Client: The target is oxygen-insensitive NAD(P)H nitroreductase: MTLNDAVARRHTVKAFASGKSLPQEEIETLLNVLRNSPSSVNSQPWHFVVASTPEGREQIAQSTTGAFVYNGPKVLNASHVIALCMRTDLDDAHLQNVLAQEEQDGRFAKPEGKAGQDKSRRGYVDMHRYEQRDIPQWMEKQVYLALGGLLLGAAMLGIDATPMEGFDQRALDQALGLREKGFTSVVLVSLGYRSEEDFNAALPKSRLPREEIFTFV

The starting minibinder is: MSRRERLFEVGREFESFVDDRGLNHRELIDNLPEFDASRYEGEDREHLFSALIYQYYKFSRFWSEDDKEIFFDYFGLSDDERRELRSYER

Here is the predicted structure of the unmutated complex.
């Protein structure tokens, strides 16, 4: 499947075929896409909760009640649901962990390179903490980069994917114990295969004309 | 020292107070008097406010309304500043 074919075919699935599971190799590939997502200054301010069992999906579905009840079936009938989370804090332990991993992976020829990277990353973090006052929005943007990669990766593999913001974030964080662990949920993604009842599959995709969204300089 | 450098320095001073002591949300409220806010005047007071925004984002979801008022009162926050902090509640 070409990239153009994948992007033309992908759509937001409204109904999933229950009982159809992703092959393990394909879900592992999608998890690898998430892990390899880019982030500003390689800050990696994310955490991913993967529900691969009916019990795990039911736990996530506790957040699709009330005004969000329409998303319940998409969670329950999917093969997998991933809660893409952000960290509540880019604390010193996390920043040291990222730096240590970069060193272990051979990113630094000299100790000065490691020190410089640490100072540069902390400078960006402090800018968003104190100057821009937008650190939660900045971290959320990084999670959405991972989301974009996941959706494209699923499309390339012929996997149907539906991102959902319609869930009770506080209820989900509580059900999964996320906030005590330093995380908060941002967006859900159901992964699986569309059912014959997915009315959205029969509709044409609609996007603004090219001349309205591109400027060439 | 540049204005940005002083901003980050003041921010890190409050972060160090919290992080070096390992304070959780309840302990932060109980330990506020051990942080001498009075040393931050003029521009430094505005720099401290930036640090308060970040701490409020981290902890306010665990605080009662009484705890939030203790936090606001300790730092002498104006009504506008209180409104700004509350915009960070999640």

Consultant: Every structure and binding outcome discussed here is a computational prediction, not a measurement.

Client: Evaluate how R12->T affects this binder, taking the starting design as the baseline.

Consultant: It is predicted to underperform the baseline by far. In helix 1, binder R12 forms a salt bridge with target D126. Threonine is short and neutral, so it presumably cannot replace that pairing, and no reliable bound arrangement emerges.

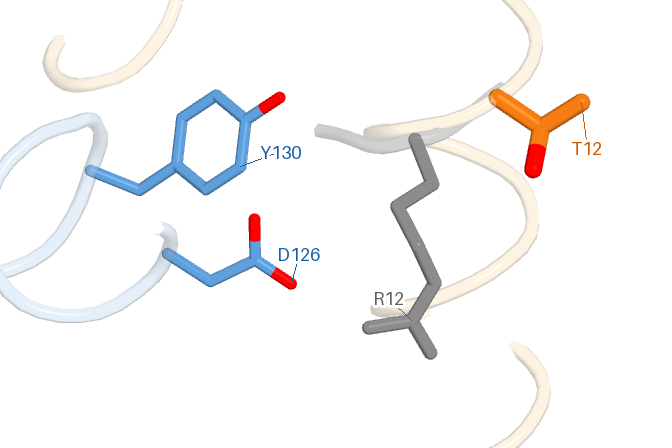
R12->T overlaid on the baseline pose, with the old side chain gray, the new one orange, and target D126 and Y130 blue. These views use one predicted model apiece and draw its polar contacts as dashes; some don't hold up in repeat predictions, and the text doesn't count them.

Client: Could you check whether R4->F gives the target a stronger partner?

Consultant: No, a weaker one is predicted. Binder R4, also in helix 1, pairs with target E131. Phenylalanine offers that carboxylate no charge, which may be why the binder's placement becomes uncertain.

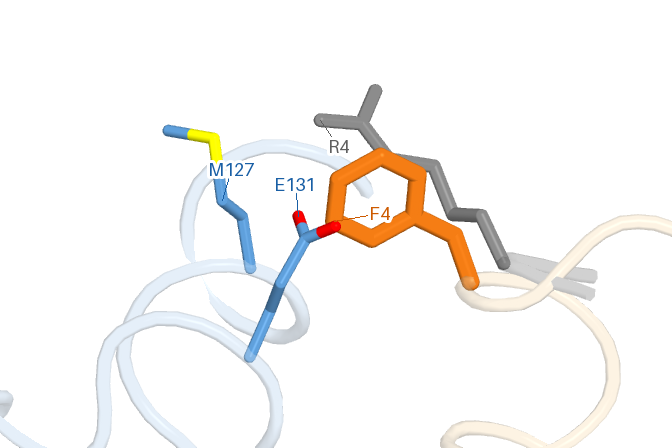
R4->F overlaid on the baseline pose, near target M127 and E131.

Client: Is the R4->E design worse at binding than the baseline?

Consultant: Yes, it is predicted to be far worse, with no dependable pose. The mutation removes the same salt bridge and puts a negative charge near target E131, probably turning attraction into repulsion.

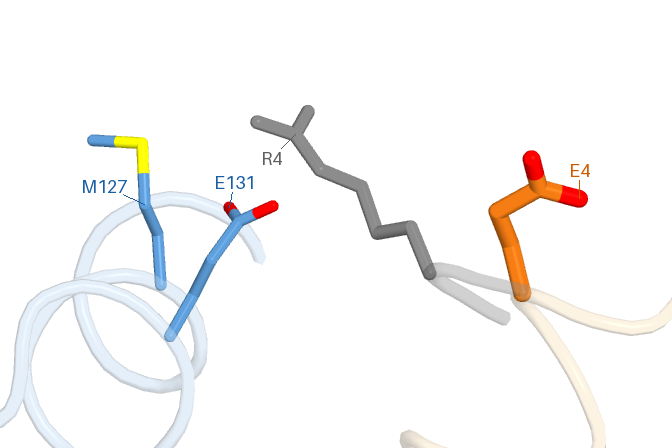
R4->E overlaid on the baseline pose, near target M127 and E131.

Client: How would you describe the impact of F8->K on binding?

Consultant: Strongly negative, by prediction. Binder F8 in helix 1 rests against target D126 and M127. Lysine might seem to suit the aspartate, but it lacks the ring's broad nonpolar face, which likely matters more. The design finds no convincing fit.

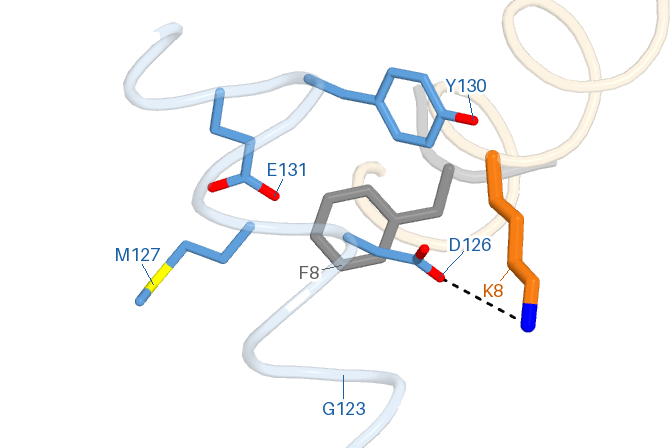
F8->K with target G123, D126, M127, Y130 and E131.

Client: Evaluate Y54->H against the baseline.

Consultant: It is expected to fall far short. Binder Y54 in helix 3 hydrogen-bonds to target D89 while lying against R129 and I135. Histidine is probably too short to do both jobs, though its own contacts cannot be assigned with confidence.

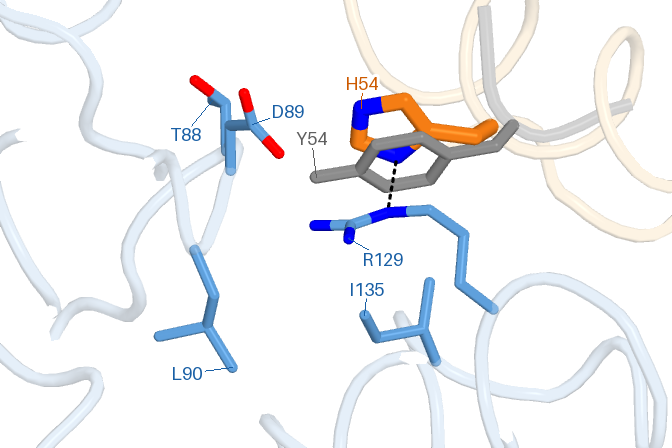
Y54->H with target T88, D89, L90, R129 and I135.

Client: Does Y54->Q give the target a stronger partner?

Consultant: No, a much weaker one in the predictions, again without a trustworthy pose. Glutamine can form hydrogen bonds but has neither tyrosine's ring nor its reach, suggesting that polarity alone is insufficient here.

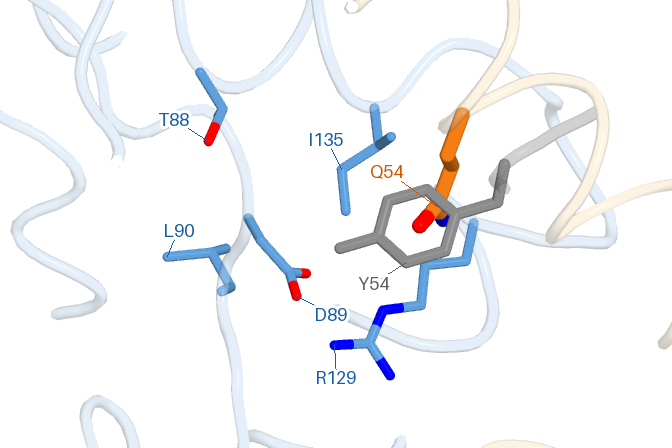
Y54->Q overlaid on the baseline pose, near target D89, R129 and I135.

Client: Is K58->A worse at binding than the baseline?

Consultant: Yes, far worse, as computed. Binder K58 in helix 3 lies against target D89 and forms a salt bridge with it. Alanine offers little bulk and no polar group, which plausibly explains why the docking becomes unreliable.

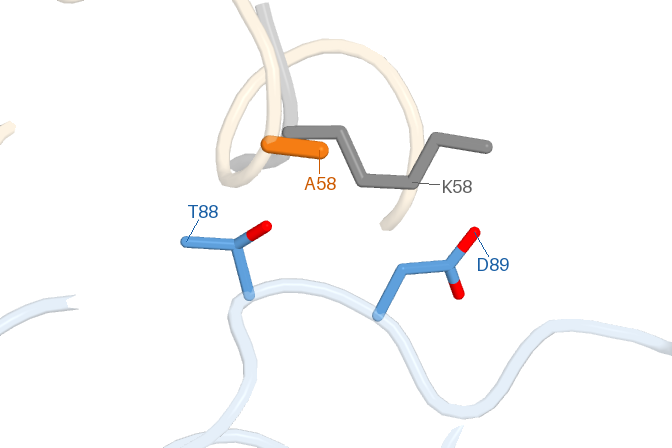
K58->A overlaid on the baseline pose, near target T88 and D89.

Client: What impact does G11->I have?

Consultant: A negligible one is predicted, so the starting design remains the baseline. In helix 1, the binder trades a backbone hydrogen bond to target Y130 for side-chain packing. Binder F8 also gains contact with Y130, but L7 loses it, and binder R12 loses its salt bridge. The gains and losses may cancel.

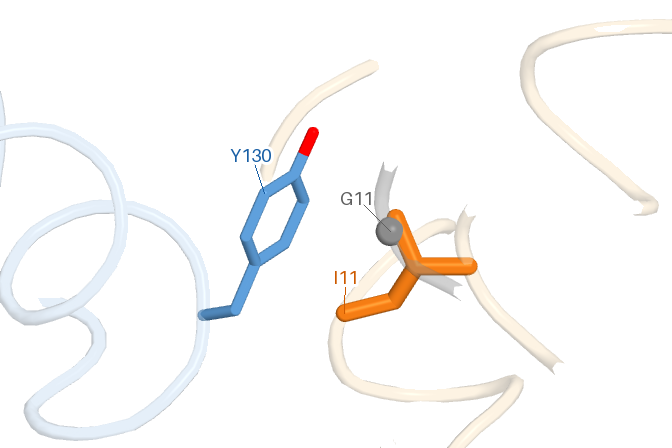
G11->I beside target Y130.

Client: Evaluate how E15->K affects the binder.

Consultant: It is predicted to outperform the baseline by far, and becomes the new baseline. Binder E15 in helix 1 only grazes target Y130, whereas lysine forms a salt bridge with target D92 and lies along R129. Reaching an acidic patch apparently outweighs having a like charge nearby on that arginine.

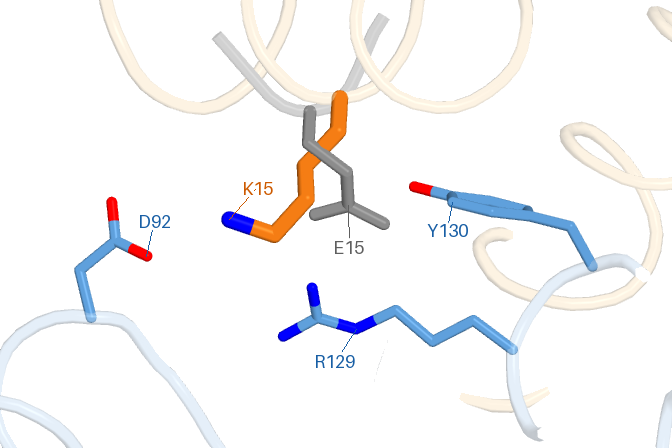
E15->K with target D92, R129 and Y130.

Client: Could you check whether Y57->F makes a stronger partner than that baseline?

Consultant: Yes, a stronger one is predicted, and the mutation is carried forward. Binder Y57 in helix 3 hydrogen-bonds to the backbone of target T88 and touches I135 and P136. Phenylalanine nestles among target M86, T88, P136 and M139. Shedding the hydroxyl seems to let the ring settle into this largely nonpolar patch.

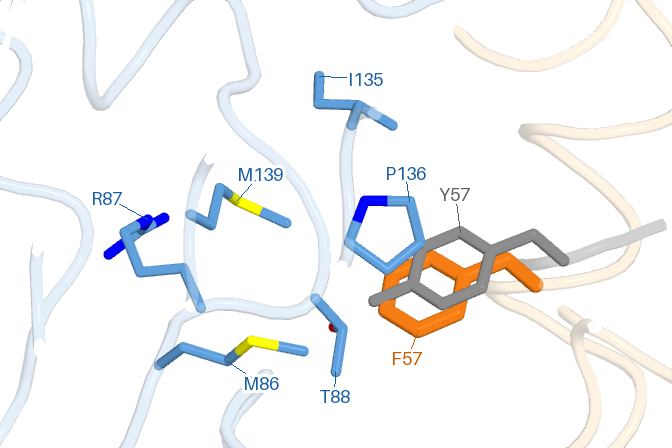
Y57->F with target M86, T88, I135, P136 and M139.

Client: Is K15->Y worse at binding than the updated baseline?

Consultant: Yes, the prediction is far worse. In this baseline, binder K15 makes its salt bridge with target D89. Tyrosine hydrogen-bonds to target D89 and R129 and still leans on R129, but these neutral contacts seem a poor substitute for positive charge near an acidic loop. Binder Y88 also loses its packing against target R133.

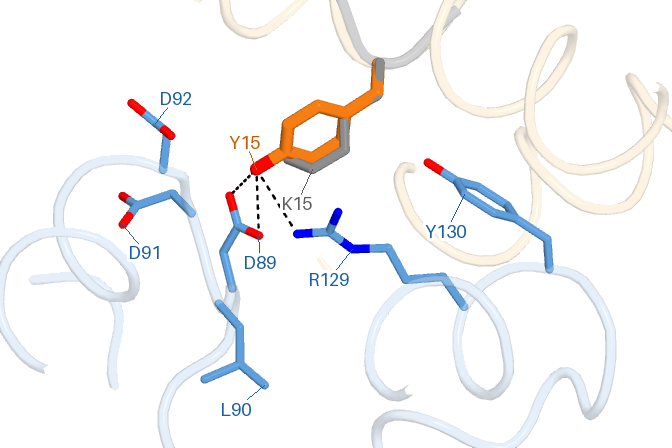
K15->Y with target D89, D92, R129 and Y130.

Client: How would you describe the impact of E46->D?

Consultant: Negligible, according to the prediction, and it is not kept. Binder position 46 in helix 3 only brushes target R133 with either acid, so shortening the side chain probably changes little.

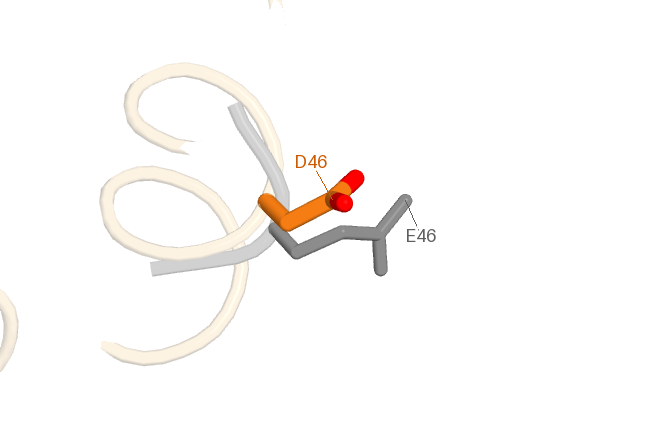
E46->D, with no target residue close enough to be drawn.

Client: Evaluate S50->N against the baseline.

Consultant: It is expected to match the baseline, so serine stays. In binder helix 3, both residues touch target Y130 and hydrogen-bond to its backbone and to R133. Asparagine adds packing against target R133 while binder F49 loses it. Either small polar side chain appears adequate.

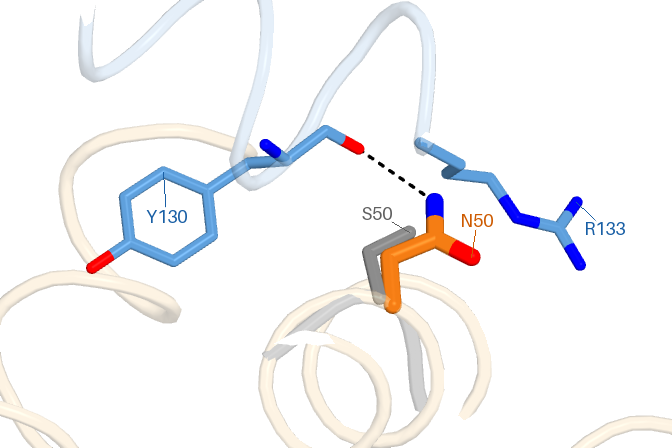
S50->N with target Y130 and R133.

Client: Does L7->I give the target a stronger partner?

Consultant: No, an equivalent one as modelled, and leucine stays. Both isomers sit against target Y130 and E131 from helix 1. Elsewhere, binder K15 loses its salt bridge to target D89 while binder Y54 gains a hydrogen bond to target R129, among other shifts that may offset one another.

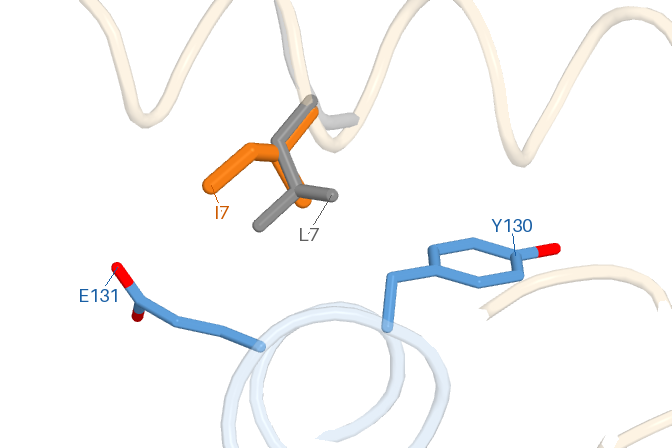
L7->I with target Y130 and E131.

Client: Is the K58->Q design worse at binding?

Consultant: No, it is predicted to be equivalent, and the baseline keeps lysine. Glutamine still lies against target D89, with a hydrogen bond replacing the salt bridge. Alongside the alanine result on the earlier baseline, this suggests that the position needs reach and polarity more than charge.

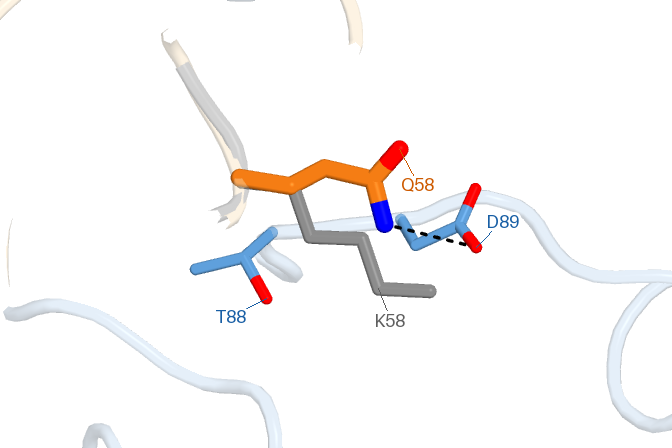
K58->Q with target T88 and D89.

Client: What is the impact of F57->M on binding?

Consultant: Strongly negative, as computed. Binder F57 contacts target M86, T88, P136 and M139, whereas methionine retains only P136. Binder S50 also loses its hydrogen bond to the backbone of target Y130. A flexible nonpolar chain apparently cannot fill this site as a flat ring does.

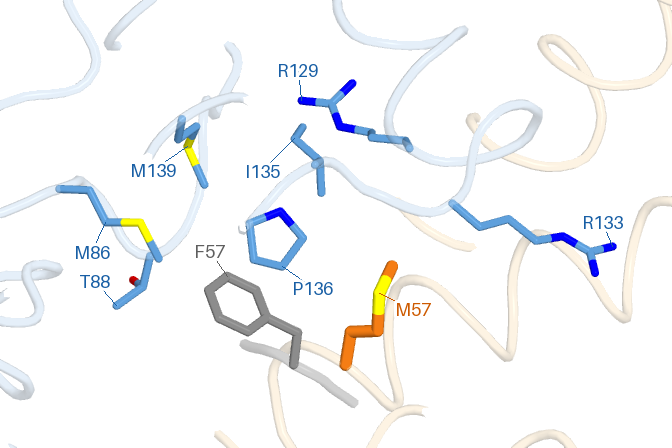
F57->M with target M86, T88, P136 and M139.

Client: Evaluate how R61->F compares with the baseline.

Consultant: It is predicted to outperform the baseline, and replaces it. Binder R61 in helix 3 hydrogen-bonds to the backbone of target R170 and touches R170 and R179, bringing its charge close to the latter's. Phenylalanine lies against target R170, D173, Q174 and R179, and its backbone hydrogen-bonds to R170. Less repulsion at this position and broader packing probably both help.

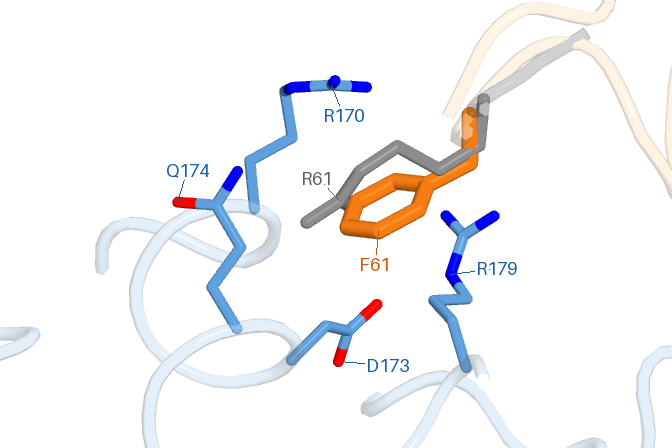
R61->F with target R170, D173, Q174 and R179.

Client: Could you check whether F61->Y makes a stronger partner?

Consultant: No, an equivalent one is expected, so phenylalanine stays. Tyrosine still rests on target R170 and R179, without the backbone hydrogen bond or the contacts with D173 and Q174. An uncharged ring against those arginines may be what counts.

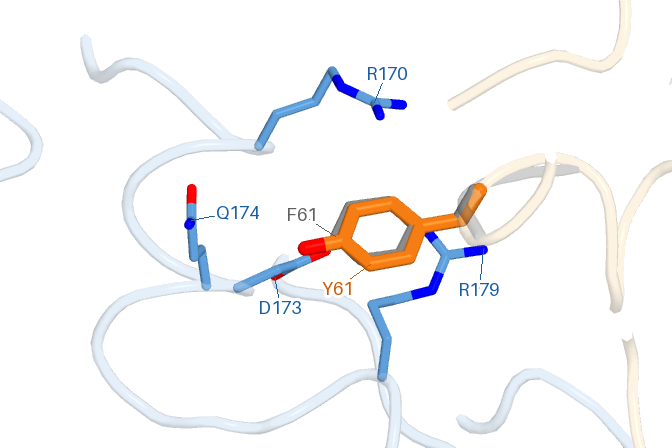
F61->Y with target R170, D173, Q174 and R179.

Client: Which design is best overall?

Consultant: The one carrying E15->K + Y57->F + R61->F. It is predicted to bind far better than the start, and its interface is modelled with confidence.

Its sequence is: MSRRERLFEVGREFKSFVDDRGLNHRELIDNLPEFDASRYEGEDREHLFSALIYQYFKFSFFWSEDDKEIFFDYFGLSDDERRELRSYER

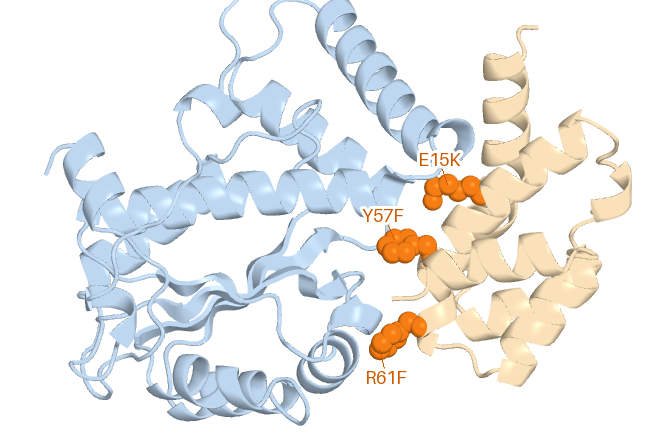
The final complex, with the target pale blue, the binder pale orange, and the side chains from E15->K + Y57->F + R61->F as orange spheres.

Client: What does this target want from a binder?

Consultant: The predictions favor an interface carried mainly by binder helices 1 and 3. On helix 1, they favor positive side chains facing the target's acids: R4 toward target E131, R12 toward target D126, and K15 toward target D89 or D92. Between these, binder F8 supplies a ring against target D126, M127 and Y130, with leucine or isoleucine beside it at position 7.

On helix 3, they favor aromatic rings suited to their surroundings. That means tyrosine at 54, where it can hydrogen-bond to target D89, phenylalanine at 57 for the nonpolar patch around target P136, and either ring at 61 against target R170 and R179. Binder position 58 suits a long polar residue such as lysine or glutamine, and position 50 accepts serine or asparagine. Isoleucine at 11 and aspartate at 46 are tolerated without a predicted gain.

The predictions disfavor removing the binder's positive charge at 4, 12 or 15, and especially reversing it at 4. They also weigh against lysine at 8, histidine or glutamine at 54, methionine at 57, alanine at 58, and an arginine at 61 beside the target's own arginines.